Mutations in a minibinder against an HD domain-containing protein

The target was an HD domain-containing protein: MLQVERQLKDIIVSIMAPDPAHDINHIERVVTSAKAFAIQEGASLDIVIPAAWLHDCVSLPKNHPDRHLGSQFAAKQAITYLKSINYPERFYADIEHAIEAHSYSANIDIKTIEAAVVQDADRIDALGAIGIARCIQVGTTFGASLYSNDDPFCDHRQYDDKHFSVDHFYNKLFKLKDTMNTKAAEKEAQIRTEYMKGFLAQLQNEISV

The starting design was a 64-residue minibinder: KEEVRREQQAILRKYGTPGDLEAYNDMWDIFFEHHKNDDEDDAIASFKEIFAILLAQVLRARAN

Predicted structure:
């Protein structure tokens, strides 16, 4: 498996060459989480590890109207990379399913524990310390403010996470723990969610002083 | 539409593997089934953007 992961990493680094650092770090975190969840859930590492490495091998921009097709495209292209390293064909169908179903927005029914693990591992990266950092970075790229001056923590207004990064915590991130597929991921999501709530509590202290 | 498909397939035959071409054909079928009720010229333009992304990745992956 170490040699397989090295081969898969080399492929991913090569296809991300214009900006490899920010995407490769996400993939490495997802692989780490997917391994941990797979061990706890009894999922096959022979399916989970390649699926996690290749899950974003085709990635459409976040504002692309067809971005919800990206995981299906990634699933199709991933098979070409598995062939290029002579990965055993008996795993291809389950790897393809895990990749195509990994995107929650694709709304593809999860049929295997391996696909459940990969989807959870991808989604867990939106939570915890890294989730805070990513939420703020994404908000900055489309010009969002950190928080609303009128109501920083949405006590009496509707969420507007296009304009306020903190709103995104409430509108999406705090709900992710409730839609995890595995007990392993649910437990980790709860831990990461409590960390994020602590961050917002401290932010509230710093703003209201 | 079919002229665009033939041109893109020809590019992948030259620079990709048979597997890349097979994946492309599957992606084409998925995309145009999804957009079957949409303006064909708009769908073609959108798929050309996707192909540019795919081709860039194929060229980088296969150059080594």

The site comprised a target helix bearing L69, Q72, F73, K76, Q77, T80, Y81 and K83, a loop running through C57 to D66, and a patch around S14 and I15. Binder helix 2 lay along the target helix, with M27, I30 and F31 gathered around the target's F73. Binder helix 3 followed the loop and reached the target's I15 and Y81.

All structures and outcomes here came from computational prediction, and real binding may differ. Each design was made from the best one so far, called the reference, and compared with it.

For the A23→R variant, predicted affinity fell far below that of the starting design. Binder A23 had rested against the target's K76, and with arginine there the binder could not be placed reliably. A long, positive side chain probably fitted badly so close to the target helix and its lysine. Alanine was retained.

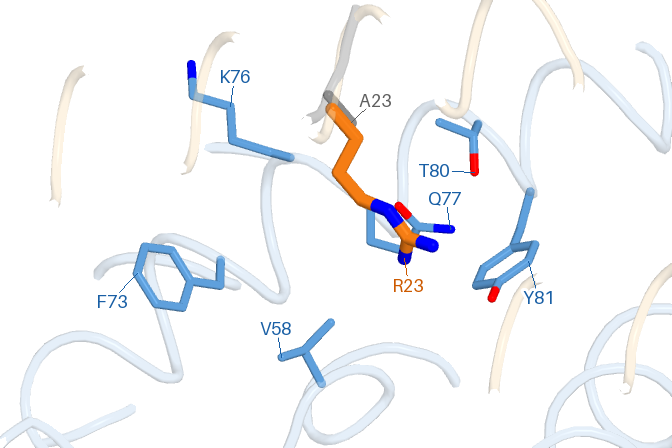
A23→R laid onto the earlier design's pose, with the old side chain gray, the new one orange and target residues, including K76, Q77 and T80, blue. These views use one predicted model apiece and draw its polar contacts as dashes; the text goes by what most predictions agree on, which may be fewer bonds.

By the prediction, E49→Q appeared neutral for binding, and the reference stood. Glutamate and glutamine at this helix 3 position both only grazed the target's H64, which suggested that the negative charge contributed little.

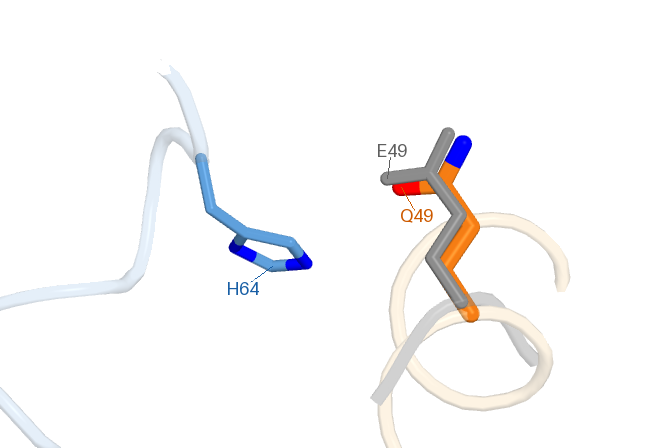
E49→Q beside target H64.

The I30→T mutant was expected to bind far less avidly than the reference and was dropped. In helix 2, I30 had packed against target Q72, F73 and K76, whereas the mutant had no dependable bound arrangement. Threonine keeps the branched shape but is smaller and polar, so it probably covered the aromatic ring and neighboring side-chain carbons poorly.

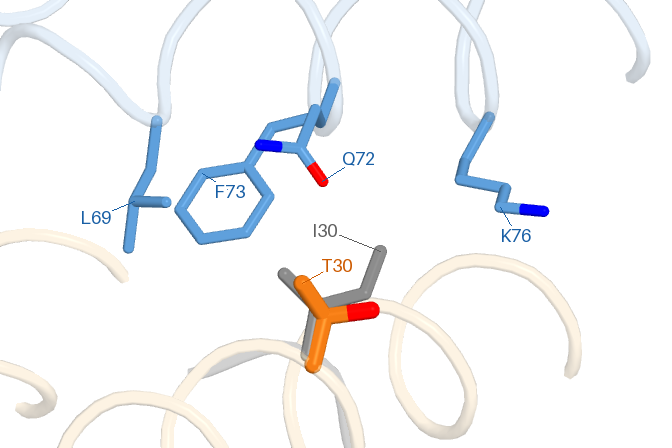
I30→T among target L69, Q72, F73 and K76.

With A61→L, computed binding came out stronger, and this design became the reference. Near the end of helix 3, alanine had touched only the target's Y81, while leucine reached both I15 and Y81, plausibly filling a hydrophobic gap between them. Elsewhere, the backbone of binder G19 gained a hydrogen bond to target T80 and binder A23 met target Q77, while binder R62 lost its packing on Y81.

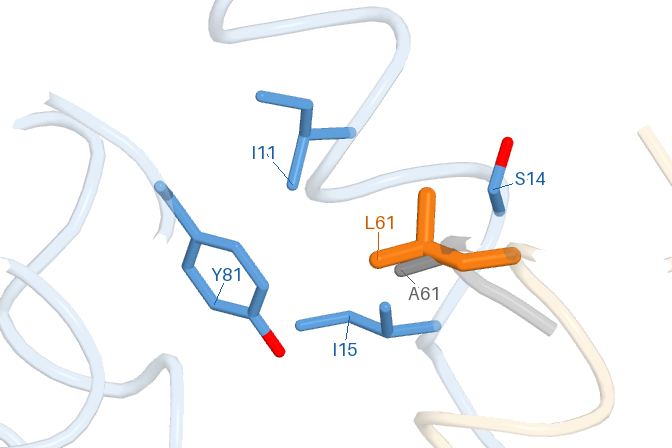
A61→L with target I11, S14, I15 and Y81.

The Q57→T variant showed greatly reduced binding in the prediction and was not kept. Binder Q57, in helix 3, had lain against target I15 and hydrogen-bonded to the backbone of target C57. No trustworthy complex emerged for the variant. Threonine was probably too short to reach that backbone, a loss that may have mattered in this particular sequence.

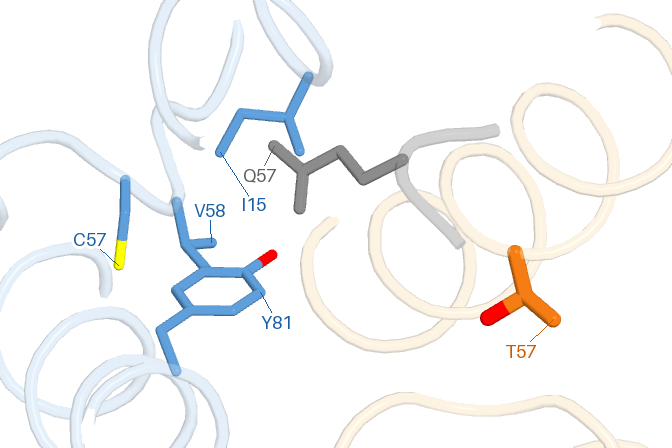
Q57→T laid onto the earlier design's pose, near target I15, C57, V58 and Y81.

The computed verdict on I30→F was detrimental, so isoleucine stayed. Phenylalanine kept the contacts with target Q72, F73 and K76 and added L69, and new hydrogen bonds formed along helix 3. However, binder A23 and D26 no longer packed against K76, and binder H34 lost its hydrogen bond to target H68. The larger ring may have disturbed the seating of helix 2.

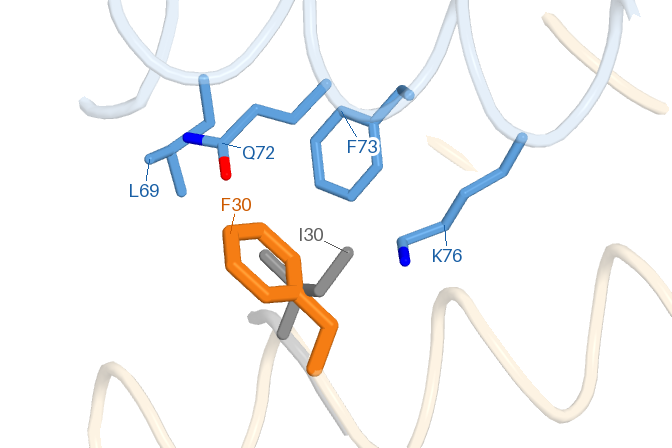
I30→F among target L69, Q72, F73 and K76.

For the F31→H variant, predicted affinity stayed level, leaving the reference unchanged. Binder F31 had packed against target D66 and F73, while histidine only brushed those residues and L69. Binder A23 and L54 lost contact with target K76 and V58, respectively, and binder R60 gained a hydrogen bond to the target's A17 backbone. Close packing at position 31 seemed dispensable, or its loss was offset.

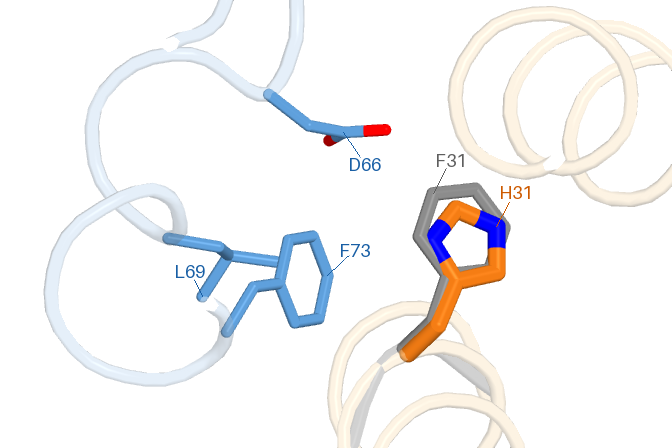
F31→H near target D66, L69 and F73.

As modelled, I30→M together with I53→M appeared to compromise binding severely, and neither was kept. Binder M30 still met target Q72 and F73 but missed K76, which also lost its contact with binder A23. In helix 3, M53 added target L60 to the existing contact with P61. Flexible methionine may have braced helix 2 less well than isoleucine, although neither mutation was tried alone.

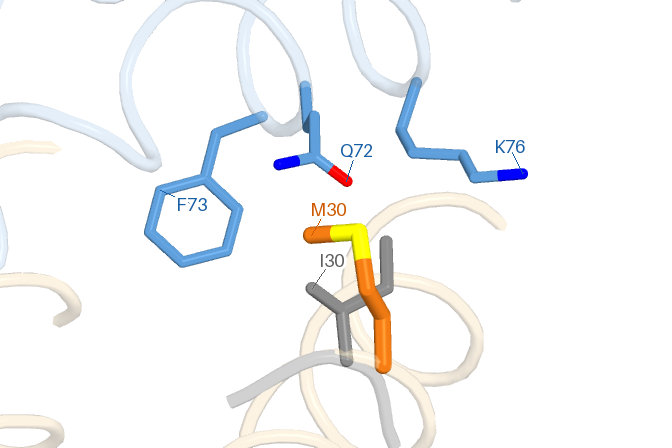
I30→M with target Q72, F73 and K76.

The I30→N mutant was predicted to bind much less avidly than the reference and was set aside. Isoleucine's packing against target Q72, F73 and K76 gave way to a complex too uncertain to interpret. As with threonine, a small polar side chain seemed a poor match for this largely nonpolar surface.

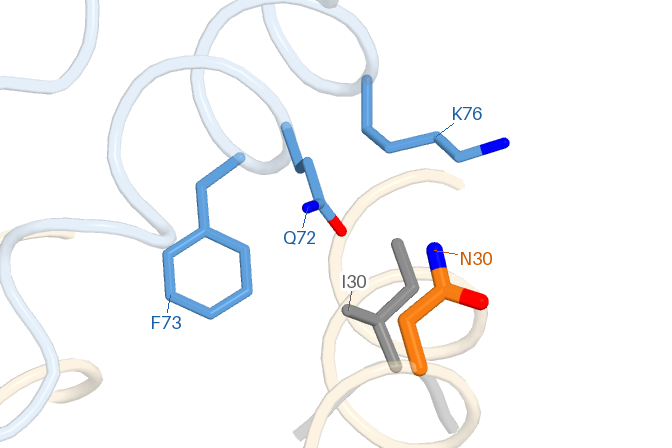
I30→N with target Q72, F73 and K76.

With I30→Y, modelled binding came out far weaker, and the reference held. The binder had no reliable placement, so nothing could be compared with isoleucine's contacts at target Q72, F73 and K76. Tyrosine presumably combined the bulk of phenylalanine with the cost of burying a hydroxyl group.

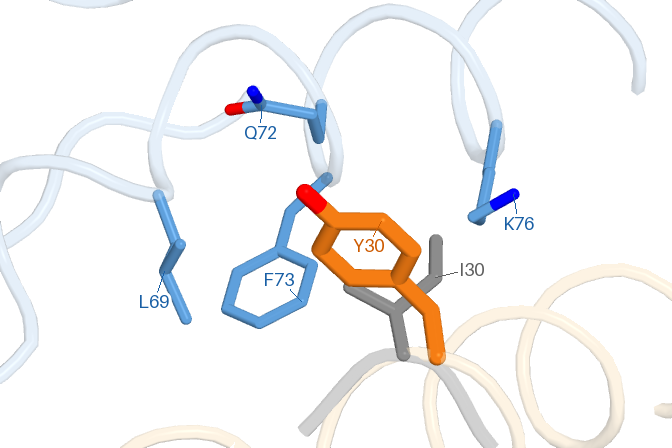
I30→Y among target L69, Q72, F73 and K76.

The variant carrying I30→F and L61→M showed reduced predicted binding and was discarded. Binder F30 again reached target L69, while its helix 2 neighbors lost packing on target K76 and the hydrogen bond to H68. Binder M61 kept target I15 but exchanged Y81 for I11. The outcome resembled that of I30→F alone, so methionine offered no evident rescue.

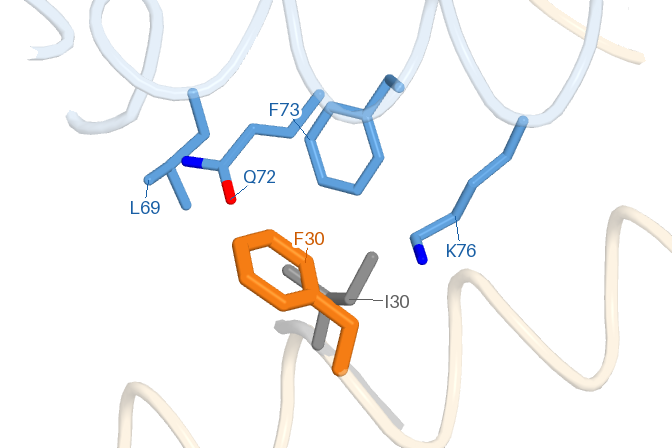
I30→F beside target L69, Q72, F73 and K76.

The prediction for M27→L was unfavorable, and methionine stayed. From helix 2, M27 had spanned target F73, K76 and Q77, but leucine missed Q77. Nearby, binder A23 and I30 lost their contacts with target K76 and Q72, respectively. Since both side chains are hydrophobic, the difference probably lay in methionine's longer, unbranched shape.

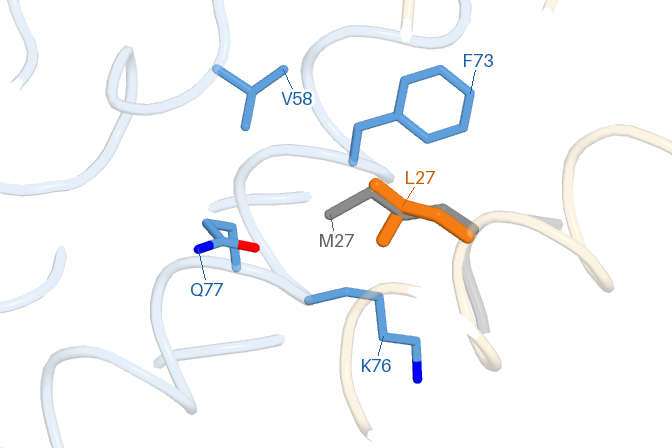
M27→L with target V58, F73, K76 and Q77.

For the variant with I30→A and L61→F, computed affinity fell steeply, and neither mutation went forward. In the reference, I30 had covered target Q72, F73 and K76, and L61 had bridged target I15 and Y81. The variant gave no credible complex. Earlier results made the loss of isoleucine a likely cause, but the effect of phenylalanine at binder position 61 remained unknown.

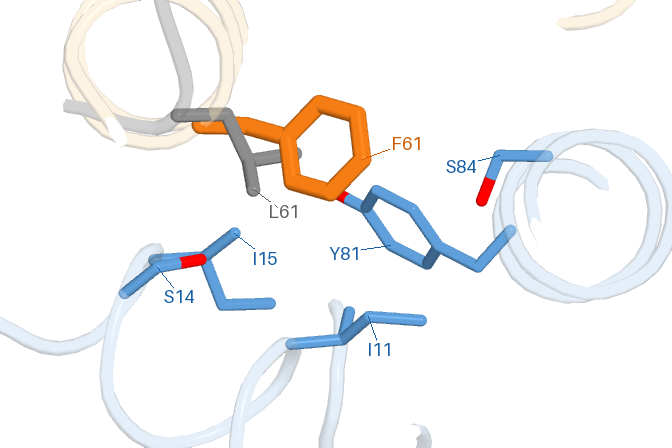
L61→F near target I11, S14, I15, Y81 and S84.

In the prediction, H34→A appeared to boost binding, and it joined A61→L in the new reference. Binder H34, in helix 2, had hydrogen-bonded to target H68 and packed against H68 and L69. Alanine kept only the L69 contact, so the contacts did not explain the gain. Its strong helical preference, or the removal of a polar ring that was costly to bury, may have helped.

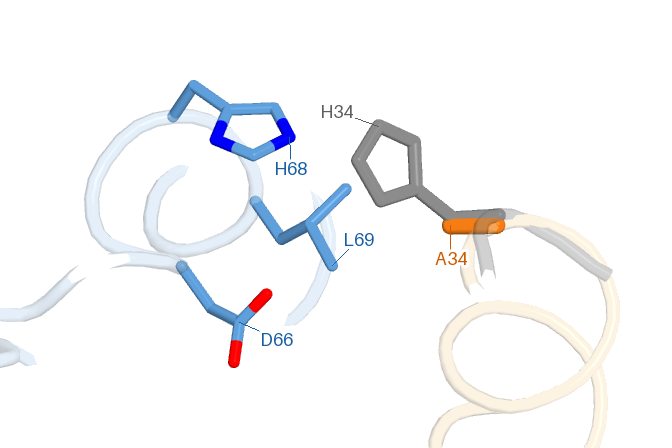
H34→A beside target D66, H68 and L69.

The double mutant F31→V and R60→G was expected to bind less avidly than the reference and was not adopted. Valine kept target F73 but lost D66. Glycine gave up arginine's packing on target I15 and A17 and its hydrogen bond to the I15 backbone, and it may also have loosened helix 3. New contacts elsewhere, including a hydrogen bond from binder Q57 to target Y81, did not compensate. The decline could not be assigned to either mutation alone.

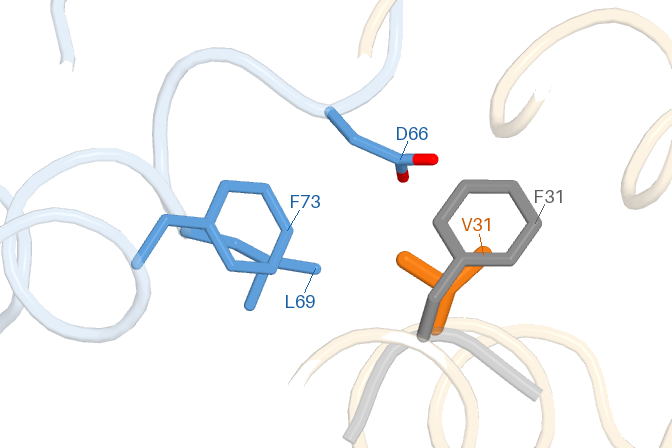
F31→V near target D66, L69 and F73.

With S46→N and Q57→T, predicted binding came out about equal to the reference, which stayed in place. Binder N46 lost serine's hydrogen bond to target D66 and merely skimmed the loop. Binder T57 kept target I15 but lost the bond to the C57 backbone, while binder I50 gained packing on target L60. Q57→T had been very damaging earlier, and the contacts did not explain the difference. Either S46→N or the inherited H34→A could have altered its effect.

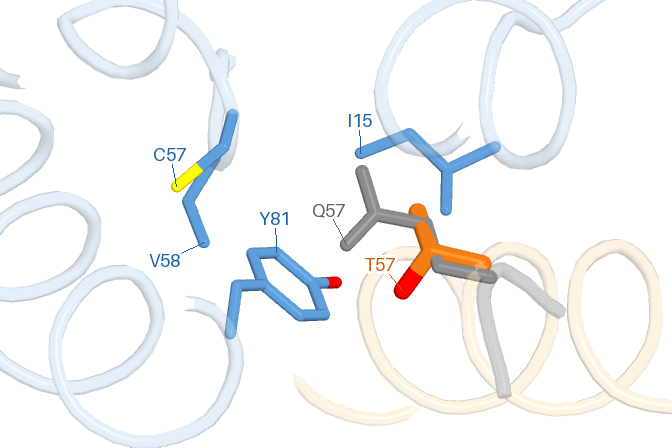
Q57→T with target I15, C57, V58 and Y81.

The variant combining E22→V and I50→S showed sharply reduced binding as computed and was rejected. Valine removed the salt bridge from helix 2 to target K83. In helix 3, serine replaced isoleucine's packing on target H64 and F73 with a hydrogen bond to H64. The lost charge pair, the lost hydrophobic cover or both could have been responsible.

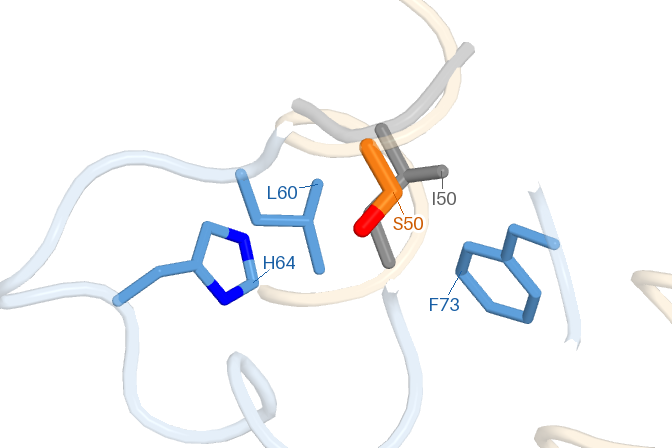
I50→S among target L60, H64 and F73.

The modelled verdict on F47→W with N64→Q was beneficial, and both were carried forward. In helix 3, F47 had made no lasting contact with the target, whereas tryptophan just reached its F73. At the binder's C-terminus, glutamine settled against target S14, which asparagine had only grazed. Binder I50 also gained packing on target L60. Longer reach may have helped at either position, but the contributions were not separated.

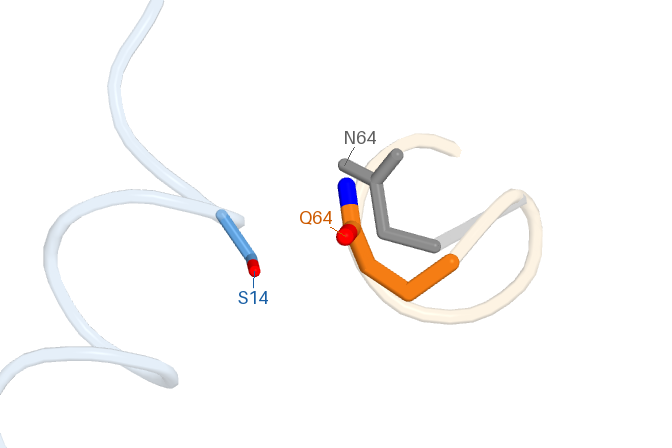
N64→Q beside target S14.

The best design overall carried H34→A, F47→W, A61→L and N64→Q. It was predicted to bind far better than the starting design, and its interface was modelled with confidence.

Its sequence was: KEEVRREQQAILRKYGTPGDLEAYNDMWDIFFEAHKNDDEDDAIASWKEIFAILLAQVLRLRAQ

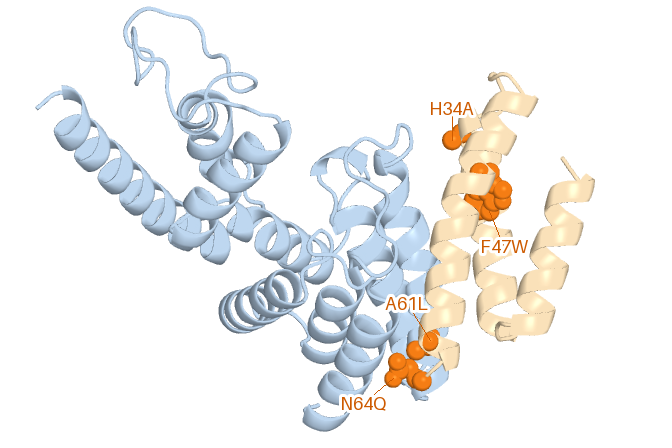
The whole final complex, with the target pale blue, the binder pale orange and side chains that differ from the start shown as orange spheres.

The predictions favored a closely fitted hydrophobic center around the target's F73 and K76. Binder position 30 did best with isoleucine: polar and aromatic replacements fared worse, as did paired mutations that included methionine or alanine there. Position 27 preferred methionine to leucine, and position 23 preferred alanine to arginine. Binder I50 covered F73 from helix 3 and binder E22 paired with target K83, and both looked worth keeping, though they were only changed together. At the target's I15 and Y81, the predictions favored leucine over alanine at binder position 61. Neighboring Q57 and R60 supplied hydrogen bonds to the target backbone, with the need for Q57 depending on the rest of the sequence.

The binder's edges allowed more freedom. The predictions tolerated histidine at 31 and glutamine at 49, and they favored a small alanine at 34 and the pairing of tryptophan at 47 with glutamine at 64. They argued against a bulky positive residue beside the target's K76, added polarity or an aromatic ring at binder position 30, and trimming binder F31 and R60 together.